The target is a host cell division inhibitor Icd-like protein from Erwiniaceae, or possibly one domain of it.

Target sequence: MKMTQCKKHSLYVWRFGTTRIDDERETIKPQTVIAHTEHEARSSLDDYICYFAGKRPASPAEISTYQ

The site lay mostly on β-strands, taking in R15 to G17, K29 to T32 and Y51 to R56, along with the loop from R25 to I28. It combined hydrophobic and small residues with several basic ones. The binder was a 94-residue minibinder.

Starting design: NLALEIAVGLLIIWAVIDEPSGRVTAYAAGTPDFKGDRFNREASEFLERELRRRGVTRPSERLLIRIVERYLRKRFGVRPERIVVFIEVEPPPQ

Modelled complex:
């Protein structure tokens, strides 16, 4: 079976500096998320305030485990 | 120089060391609202170029901050209130 949209959905490792929404100390910690889009990545971290800090293409191993 | 759409309060510098080569890839990002790809590409290229010119393979936080602040001031007229630096070794691409 062929998927018609697979070439357009590059997978990235999204880098965020994060702090919990209720953290009065405002400690910034690094987190990464494997996702197709920044919106998808941010949605997976909905307990955090996320500051975008870059992305890189996912490795072949990371792509394998994501699917 | 005109008003930039950077919500300035926090700058994150994320430097990644490519262990096999010793090259350093760096990202500098301001806020969720900043245009990520262009800013990150330009700042990363500047950081990489400066580190290479100086022969630095294991930059200190202080050096990274100095380089990026100069770039941001010169190119965008931006001065962040707070800077956080992450330095890590990137996994091999396997």
């Amino acid at each position: 079976m062929k998927m018609t949209q697979c070439k357009k959905h590059s997978l990235y490792v999204w880098r965020f500096g994060t702090t919990r929404i209720d953290d009065e100390r405002e400690t910034i910690k690094p987190q990464t998320v494997i996702a197709h889009t920044e919106h998808e990545a941010r949605s997976s971290l909905d307990d955090y305030i996320c500051y975008f800090a870059g992305k890189r293409p996912a490795s072949p191993a990371e792509i394998s485990t994501y699917q | 120089n005109l008003a930039l759409e950077i919500a300035v309060g926090l700058l994150i510098i994320w430097a990644v060391i490519d262990e096999p080569s010793g090259r350093v890839t760096a990202y500098a990002a301001g806020t969720p609202d900043f245009k990520g790809d262009r800013f990150n590409r330009e700042a990363s290229e500047f950081l990489e170029r400066e580190l290479r010119r100086r022969g630095v393979t294991r930059p200190s936080e202080r050096l990274l901050i100095r380089i990026v602040e100069r770039y941001l001031r010169k190119r965008f007229g931006v001065r962040p209130e707070r800077i956080v630096v992450f330095i890590e070794v990137e996994p091999p691409p396997q």

The binder initially met the target with three strands. On the first, L10 lay against the target's I28 and Y51, I12 against Y51 and A53, and W14 across R15, F16, P30, T32 and A53. On the second, Y27 covered A53 and G54 and hydrogen-bonded to the K55 backbone, while A29 touched F52; the nearby loop residue P32 met Y51. On the third, R82 hydrogen-bonded to the E26 backbone, V84 contacted I28, and F86 spanned I28, K29 and P30.

Every structure and binding outcome described here was computed, and none was measured. Each round mutated the best design so far, called the baseline, and was compared with it.

In round 1, A29V/E88Y was predicted to weaken binding. The binder's A29 had rested on the target's F52, and E88 had grazed R15, but the mutant could not be placed reliably. A branched valine may have crowded the interface, or tyrosine may have been a poor substitute for an acid near arginine.

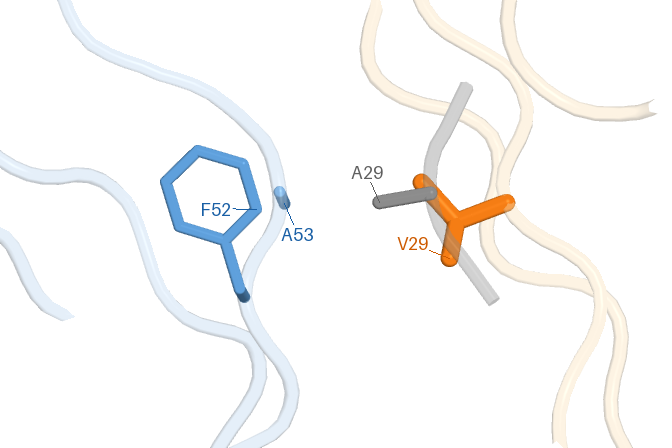
A29V near target F52 and A53, with the old side chain in gray, the new one in orange and target residues in blue. Dashes in these pictures mark polar contacts in a single prediction; the text counts only contacts that most of the models share.

Round 2 tried G36D, which was predicted to be harmless but no improvement, so the baseline stayed. Neither glycine nor aspartate at this binder loop position kept a steady contact with the target.

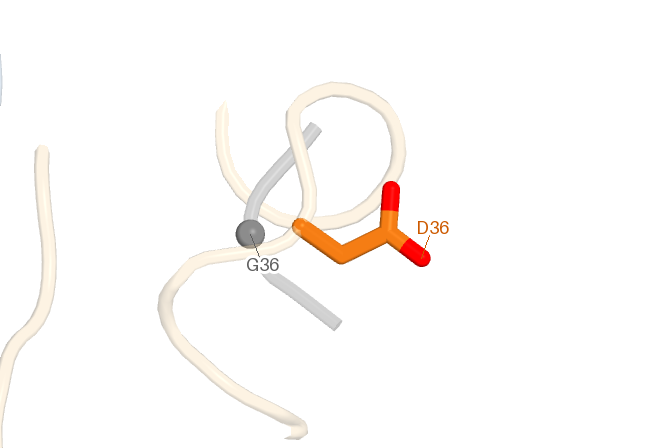
G36D, with the old binder overlaid on the new pose and no target residue near enough to draw.

G36I, in round 3, came out ahead in the prediction and became the baseline. Isoleucine made no lasting target contact either, but the interface shifted elsewhere. The binder's I12 exchanged A53 for I28, Y27 lost G54, and E88 formed a salt bridge with the target's R56. A hydrophobic side chain may have settled the loop in a way that glycine and aspartate did not.

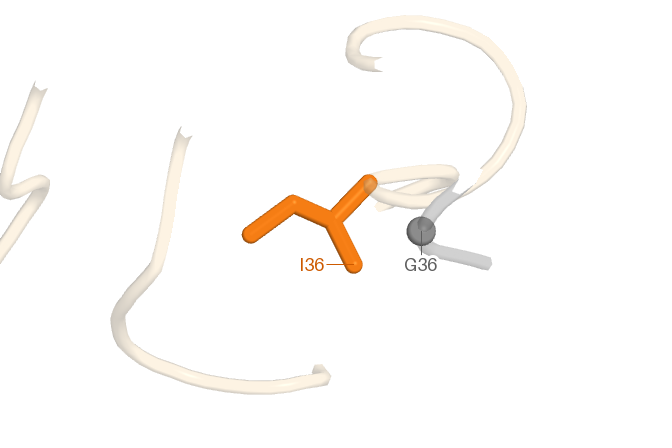
G36I, with the old binder laid onto the new pose and no target residue in range.

Round 4 brought Y27F/F86Y, a large predicted loss. The binder's Y27 had been lying on F52 and A53, and F86 on I28, K29 and P30; afterwards no trustworthy pose emerged. One mutation removed a hydroxyl and the other added one over a largely nonpolar patch, and either could have been responsible.

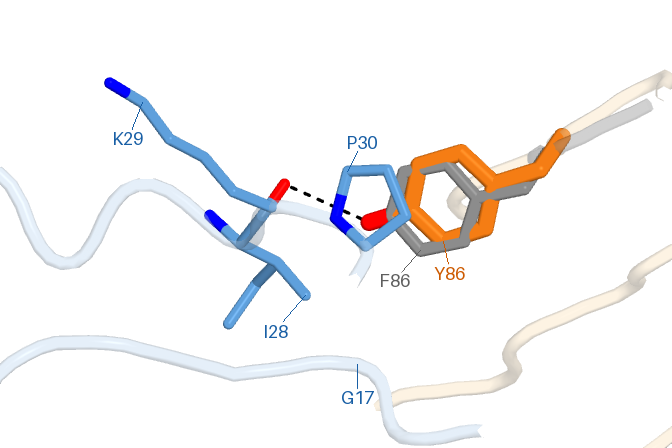
F86Y beside target G17, I28, K29 and P30.

L10F/V16P, in round 5, was predicted to weaken binding greatly. Both positions were on the binder's first strand, where L10 had fitted against I28 and Y51 and V16 had only brushed R15. The mutant's placement was uncertain. Phenylalanine may have been too bulky, and proline, which lacks a backbone NH, often disrupts strands.

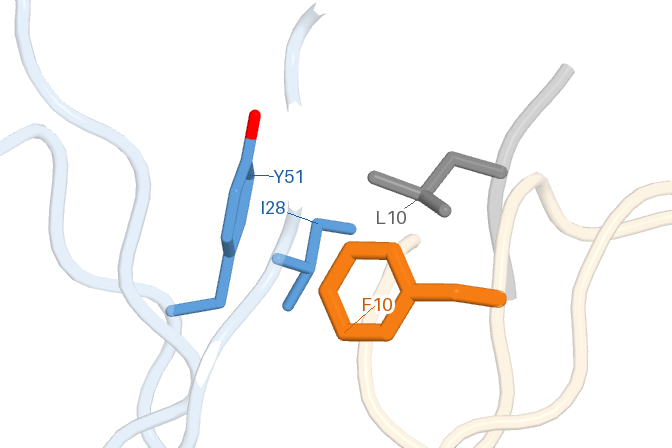
L10F beside target I28 and Y51.

In round 6, F76L/E90R was predicted to strengthen binding and was carried forward. Position 76, in the binder's third helix, stayed clear of the target. E90 on the third strand had also been out of contact, whereas R90 lay against the target's R56, and Y27 moved from F52 back to G54. Arginines can stack despite their like charges, which might have helped, but the gain could not be assigned to either mutation alone.

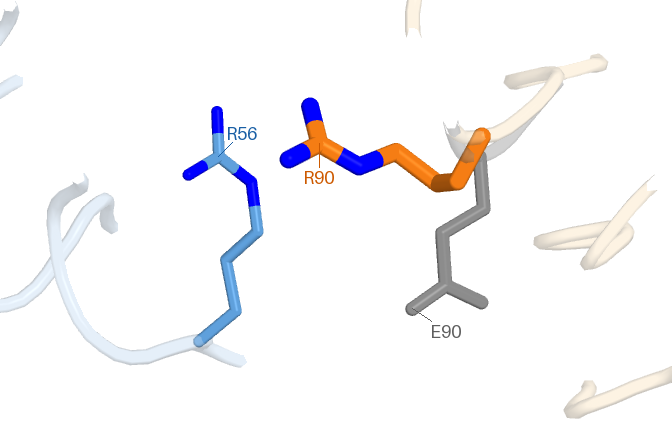
E90R next to target R56.

E81K fell far behind in the prediction in round 7. This binder loop position had no steady target contact with either charge. Elsewhere Y27 regained F52, and A29 lost a contact it had made with Y51. These small shifts did not readily explain so large an effect.

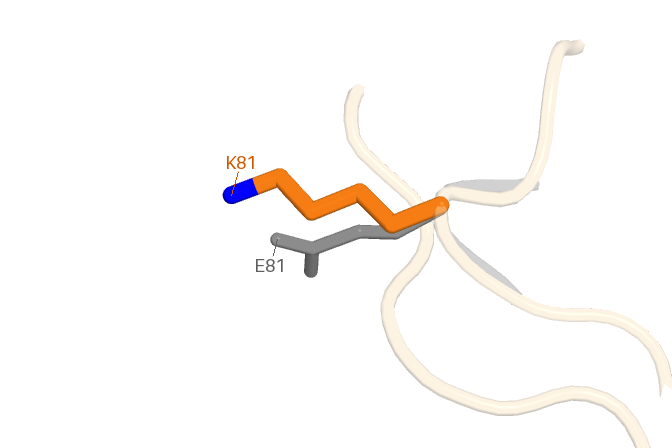
E81K, with no target residue close enough to show.

Round 8 tested V8I/R70D, which was predicted to be harmful. Both positions lay in binder helices and were off the interface before and after. Even so, A29 lost Y51 and the salt bridge from E88 to the target's R56 disappeared, suggesting an effect passed through the binder's fold.

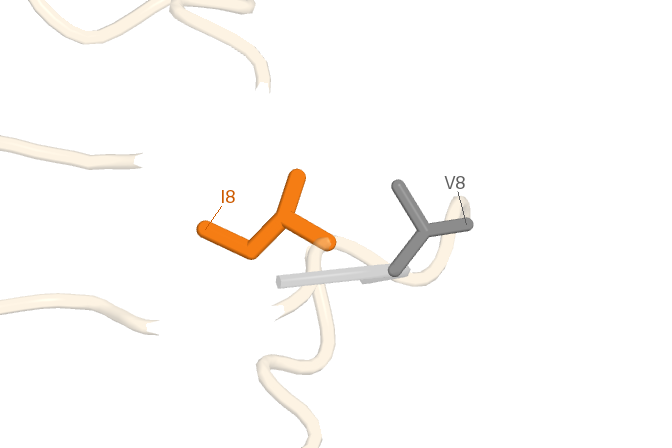
V8I, with no target residue within drawing distance.

For I12E/A28M in round 9, the prediction was a large loss. The binder's I12 had nestled against I28 and Y51, while A28 on the second strand had scarcely reached F52. No dependable complex was obtained. Burying a carboxylate on that hydrophobic patch would probably be costly, though the longer methionine may also have fitted badly.

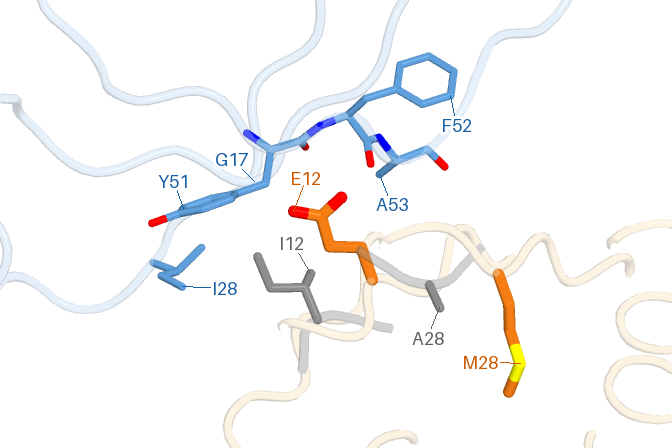
I12E/A28M with target G17, I28, Y51, F52 and A53.

Round 10 combined I36D/E81K and was predicted to weaken binding sharply. Neither binder loop position held a target contact before or after, so the contacts offered no explanation. The pair did undo the gain-associated isoleucine of round 3 and repeat the charge reversal of round 7.

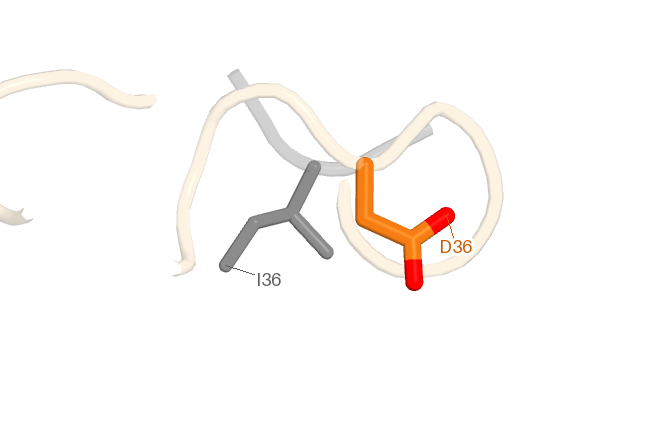
I36D, with the old binder superposed on the new pose and no target residue near enough to draw.

V8I/K35P came out behind in the prediction in round 11. Position 8 remained away from the target. The binder's loop residue K35 had leaned on the target's F52, and proline did not keep that contact.

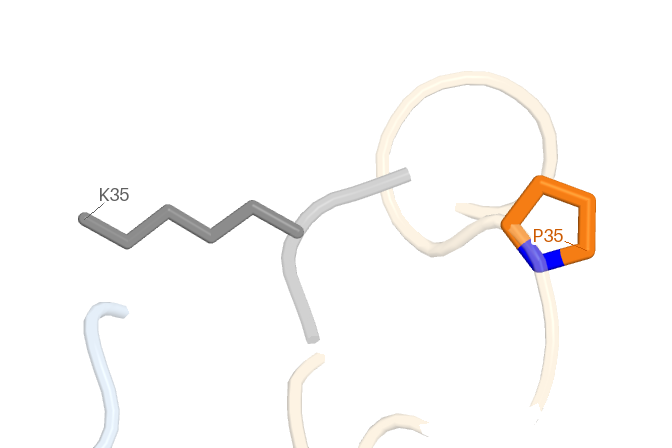
K35P, with the old binder laid onto the new pose and no target residue in range.

Round 12 made K35P alone, a predicted loss. The contact with F52 vanished again, so V8I was not needed for a setback. Lysine's long aliphatic stem can lie on an aromatic ring, and proline may have lacked the reach or reshaped the loop.

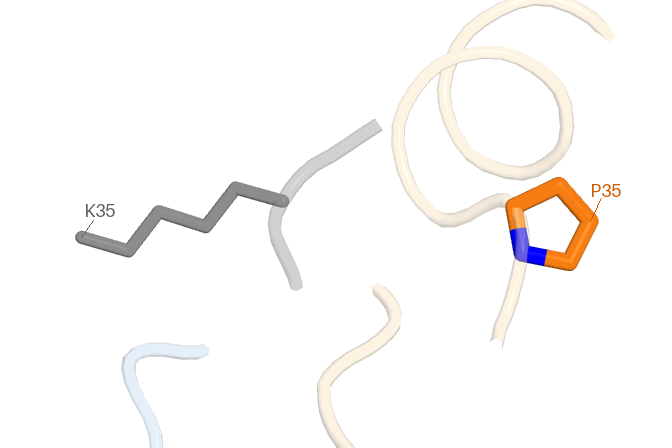
K35P, with the old binder overlaid on the new pose and no target residue close enough to show.

I36D by itself, in round 13, was predicted to be very harmful. Neither side chain engaged the target steadily. Aspartate had matched glycine in round 2, so this result probably reflected the loss of isoleucine's indirect benefit more than a particular penalty for the acid.

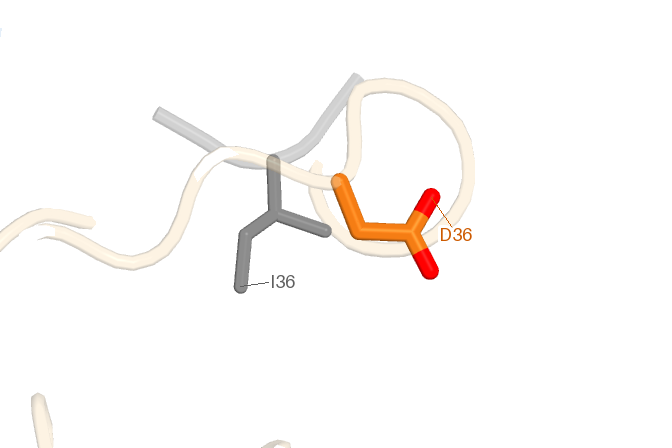
I36D, with the old binder aligned to the new pose and no nearby target residue to draw.

Round 14 paired E81K/I83L for a predicted gain, and this became the baseline. Neither K81 in the loop nor L83 on the third strand made steady target contact, just as before, but the binder's A29 picked up A53. Since E81K alone had fared badly against the same baseline, I83L evidently changed the outcome, perhaps by adjusting the binder's internal packing. I83L was not tried alone, so the value of lysine beside it remained unknown.

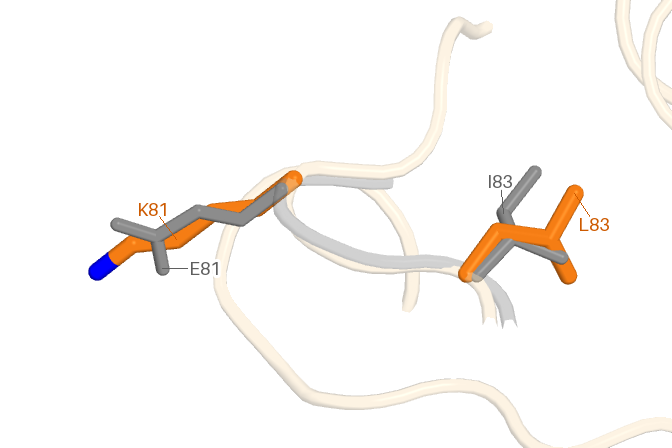
E81K/I83L, with no target residue in range.

In round 15, W14F/R82K was predicted to weaken binding substantially. The binder's F14 kept R15, F16, P30 and A53 but exchanged T32 for G17, and K82 preserved the hydrogen bond to the E26 backbone. The smaller ring may have filled this broad patch less well than tryptophan, although a cost from the lysine could not be excluded.

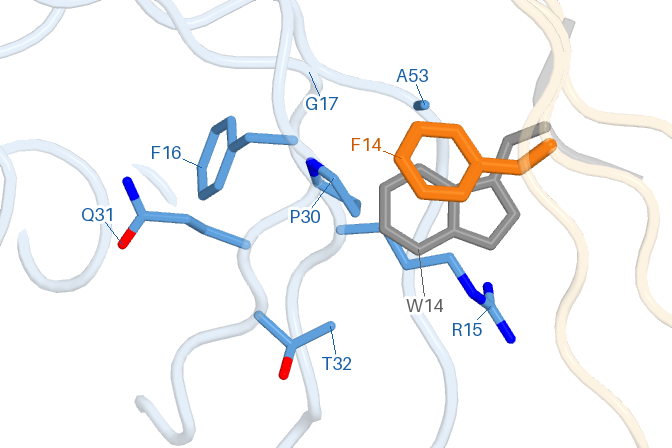
W14F among target R15, F16, G17, P30, Q31, T32 and A53.

V84S, in round 16, came out about level in the prediction and was not adopted. Valine on the binder's third strand had pressed against the target's I28, which serine only skimmed, and A29 lost A53. With L10, I12 and F86 also on I28, valine's share may have been dispensable.

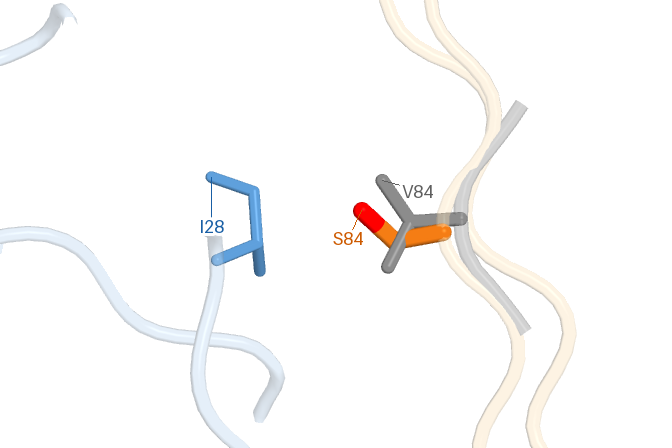
V84S next to target I28.

Round 17 introduced A28Y/F86W, which was predicted to be highly harmful. The binder's A28 had made only a glancing contact with F52, while F86 had covered I28, K29 and P30. The mutant had no reliable pose. Both side chains grew, and either might have outgrown the space available.

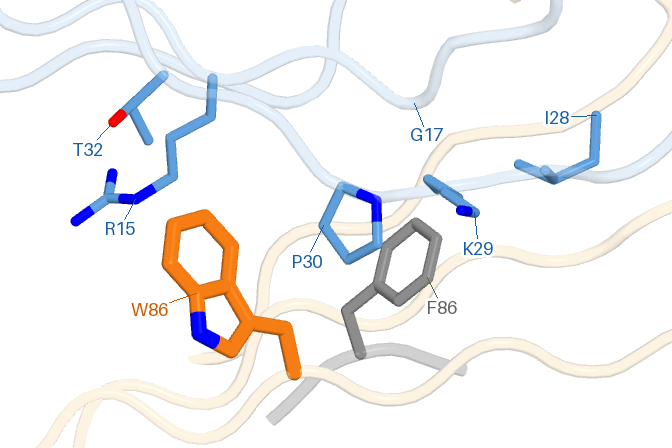
F86W among target R15, G17, I28, K29, P30 and T32.

L10F/W14F, in round 18, gave a large predicted loss. L10 had sat on the target's I28 and Y51, and W14 on the patch around F16 and P30; with both replaced, the binder's position was uncertain. Each mutation had appeared in an earlier losing pair, which suggested that this strand needed particular shapes as well as hydrophobicity, though neither was isolated.

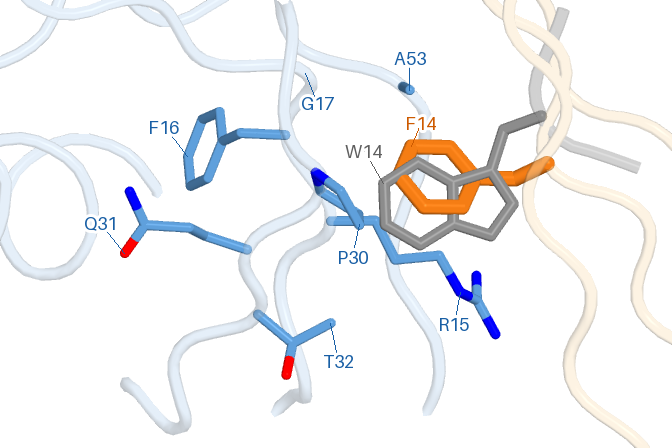
W14F with target R15, F16, G17, P30, Q31, T32 and A53.

The best design overall was that of round 14, which carried G36I/F76L/E81K/I83L/E90R. It came out far ahead of the start in the prediction, with a confidently modelled interface.

Final design: NLALEIAVGLLIIWAVIDEPSGRVTAYAAGTPDFKIDRFNREASEFLERELRRRGVTRPSERLLIRIVERYLRKRLGVRPKRLVVFIEVRPPPQ

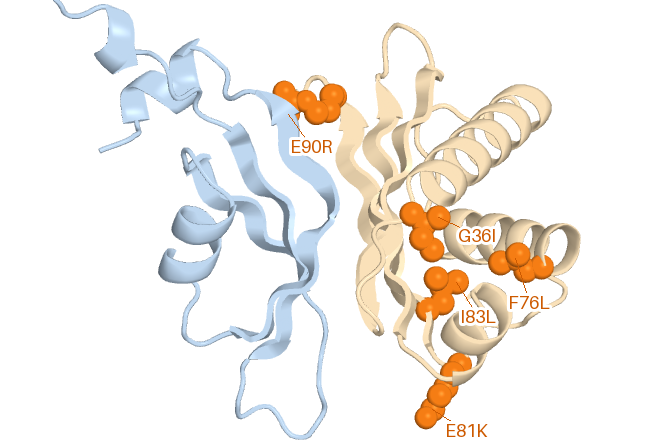
The final complex, with the target in pale blue, the binder in pale orange and side chains that differ from the start as orange spheres.

For this target, the predictions favored a strand face with closely fitted hydrophobic side chains. The binder's aliphatic L10 and I12 covered the target's I28 and Y51, the broad W14 ring spanned R15, F16, P30, T32 and A53, and F86 lay over I28 to P30. Y27 met A53 and G54, the small A29 met Y51 and A53, and T31 added to the cover of Y51. Among the charged residues, R82 bonded to the E26 backbone, the acidic E88 formed salt bridges with R15 and R56, and R90 lay against R56 despite the like charge. Position 84 tolerated a small polar residue.

Away from the main contacts, the predictions favored isoleucine over glycine or aspartate at 36 and lysine over proline at 35, and they accepted K81 only alongside L83. They disfavored designs with larger side chains at 10, 28, 29 or 86, an acid at 12, a smaller ring at 14, proline at 16 or phenylalanine at 27, although each of these was tested only together with another mutation.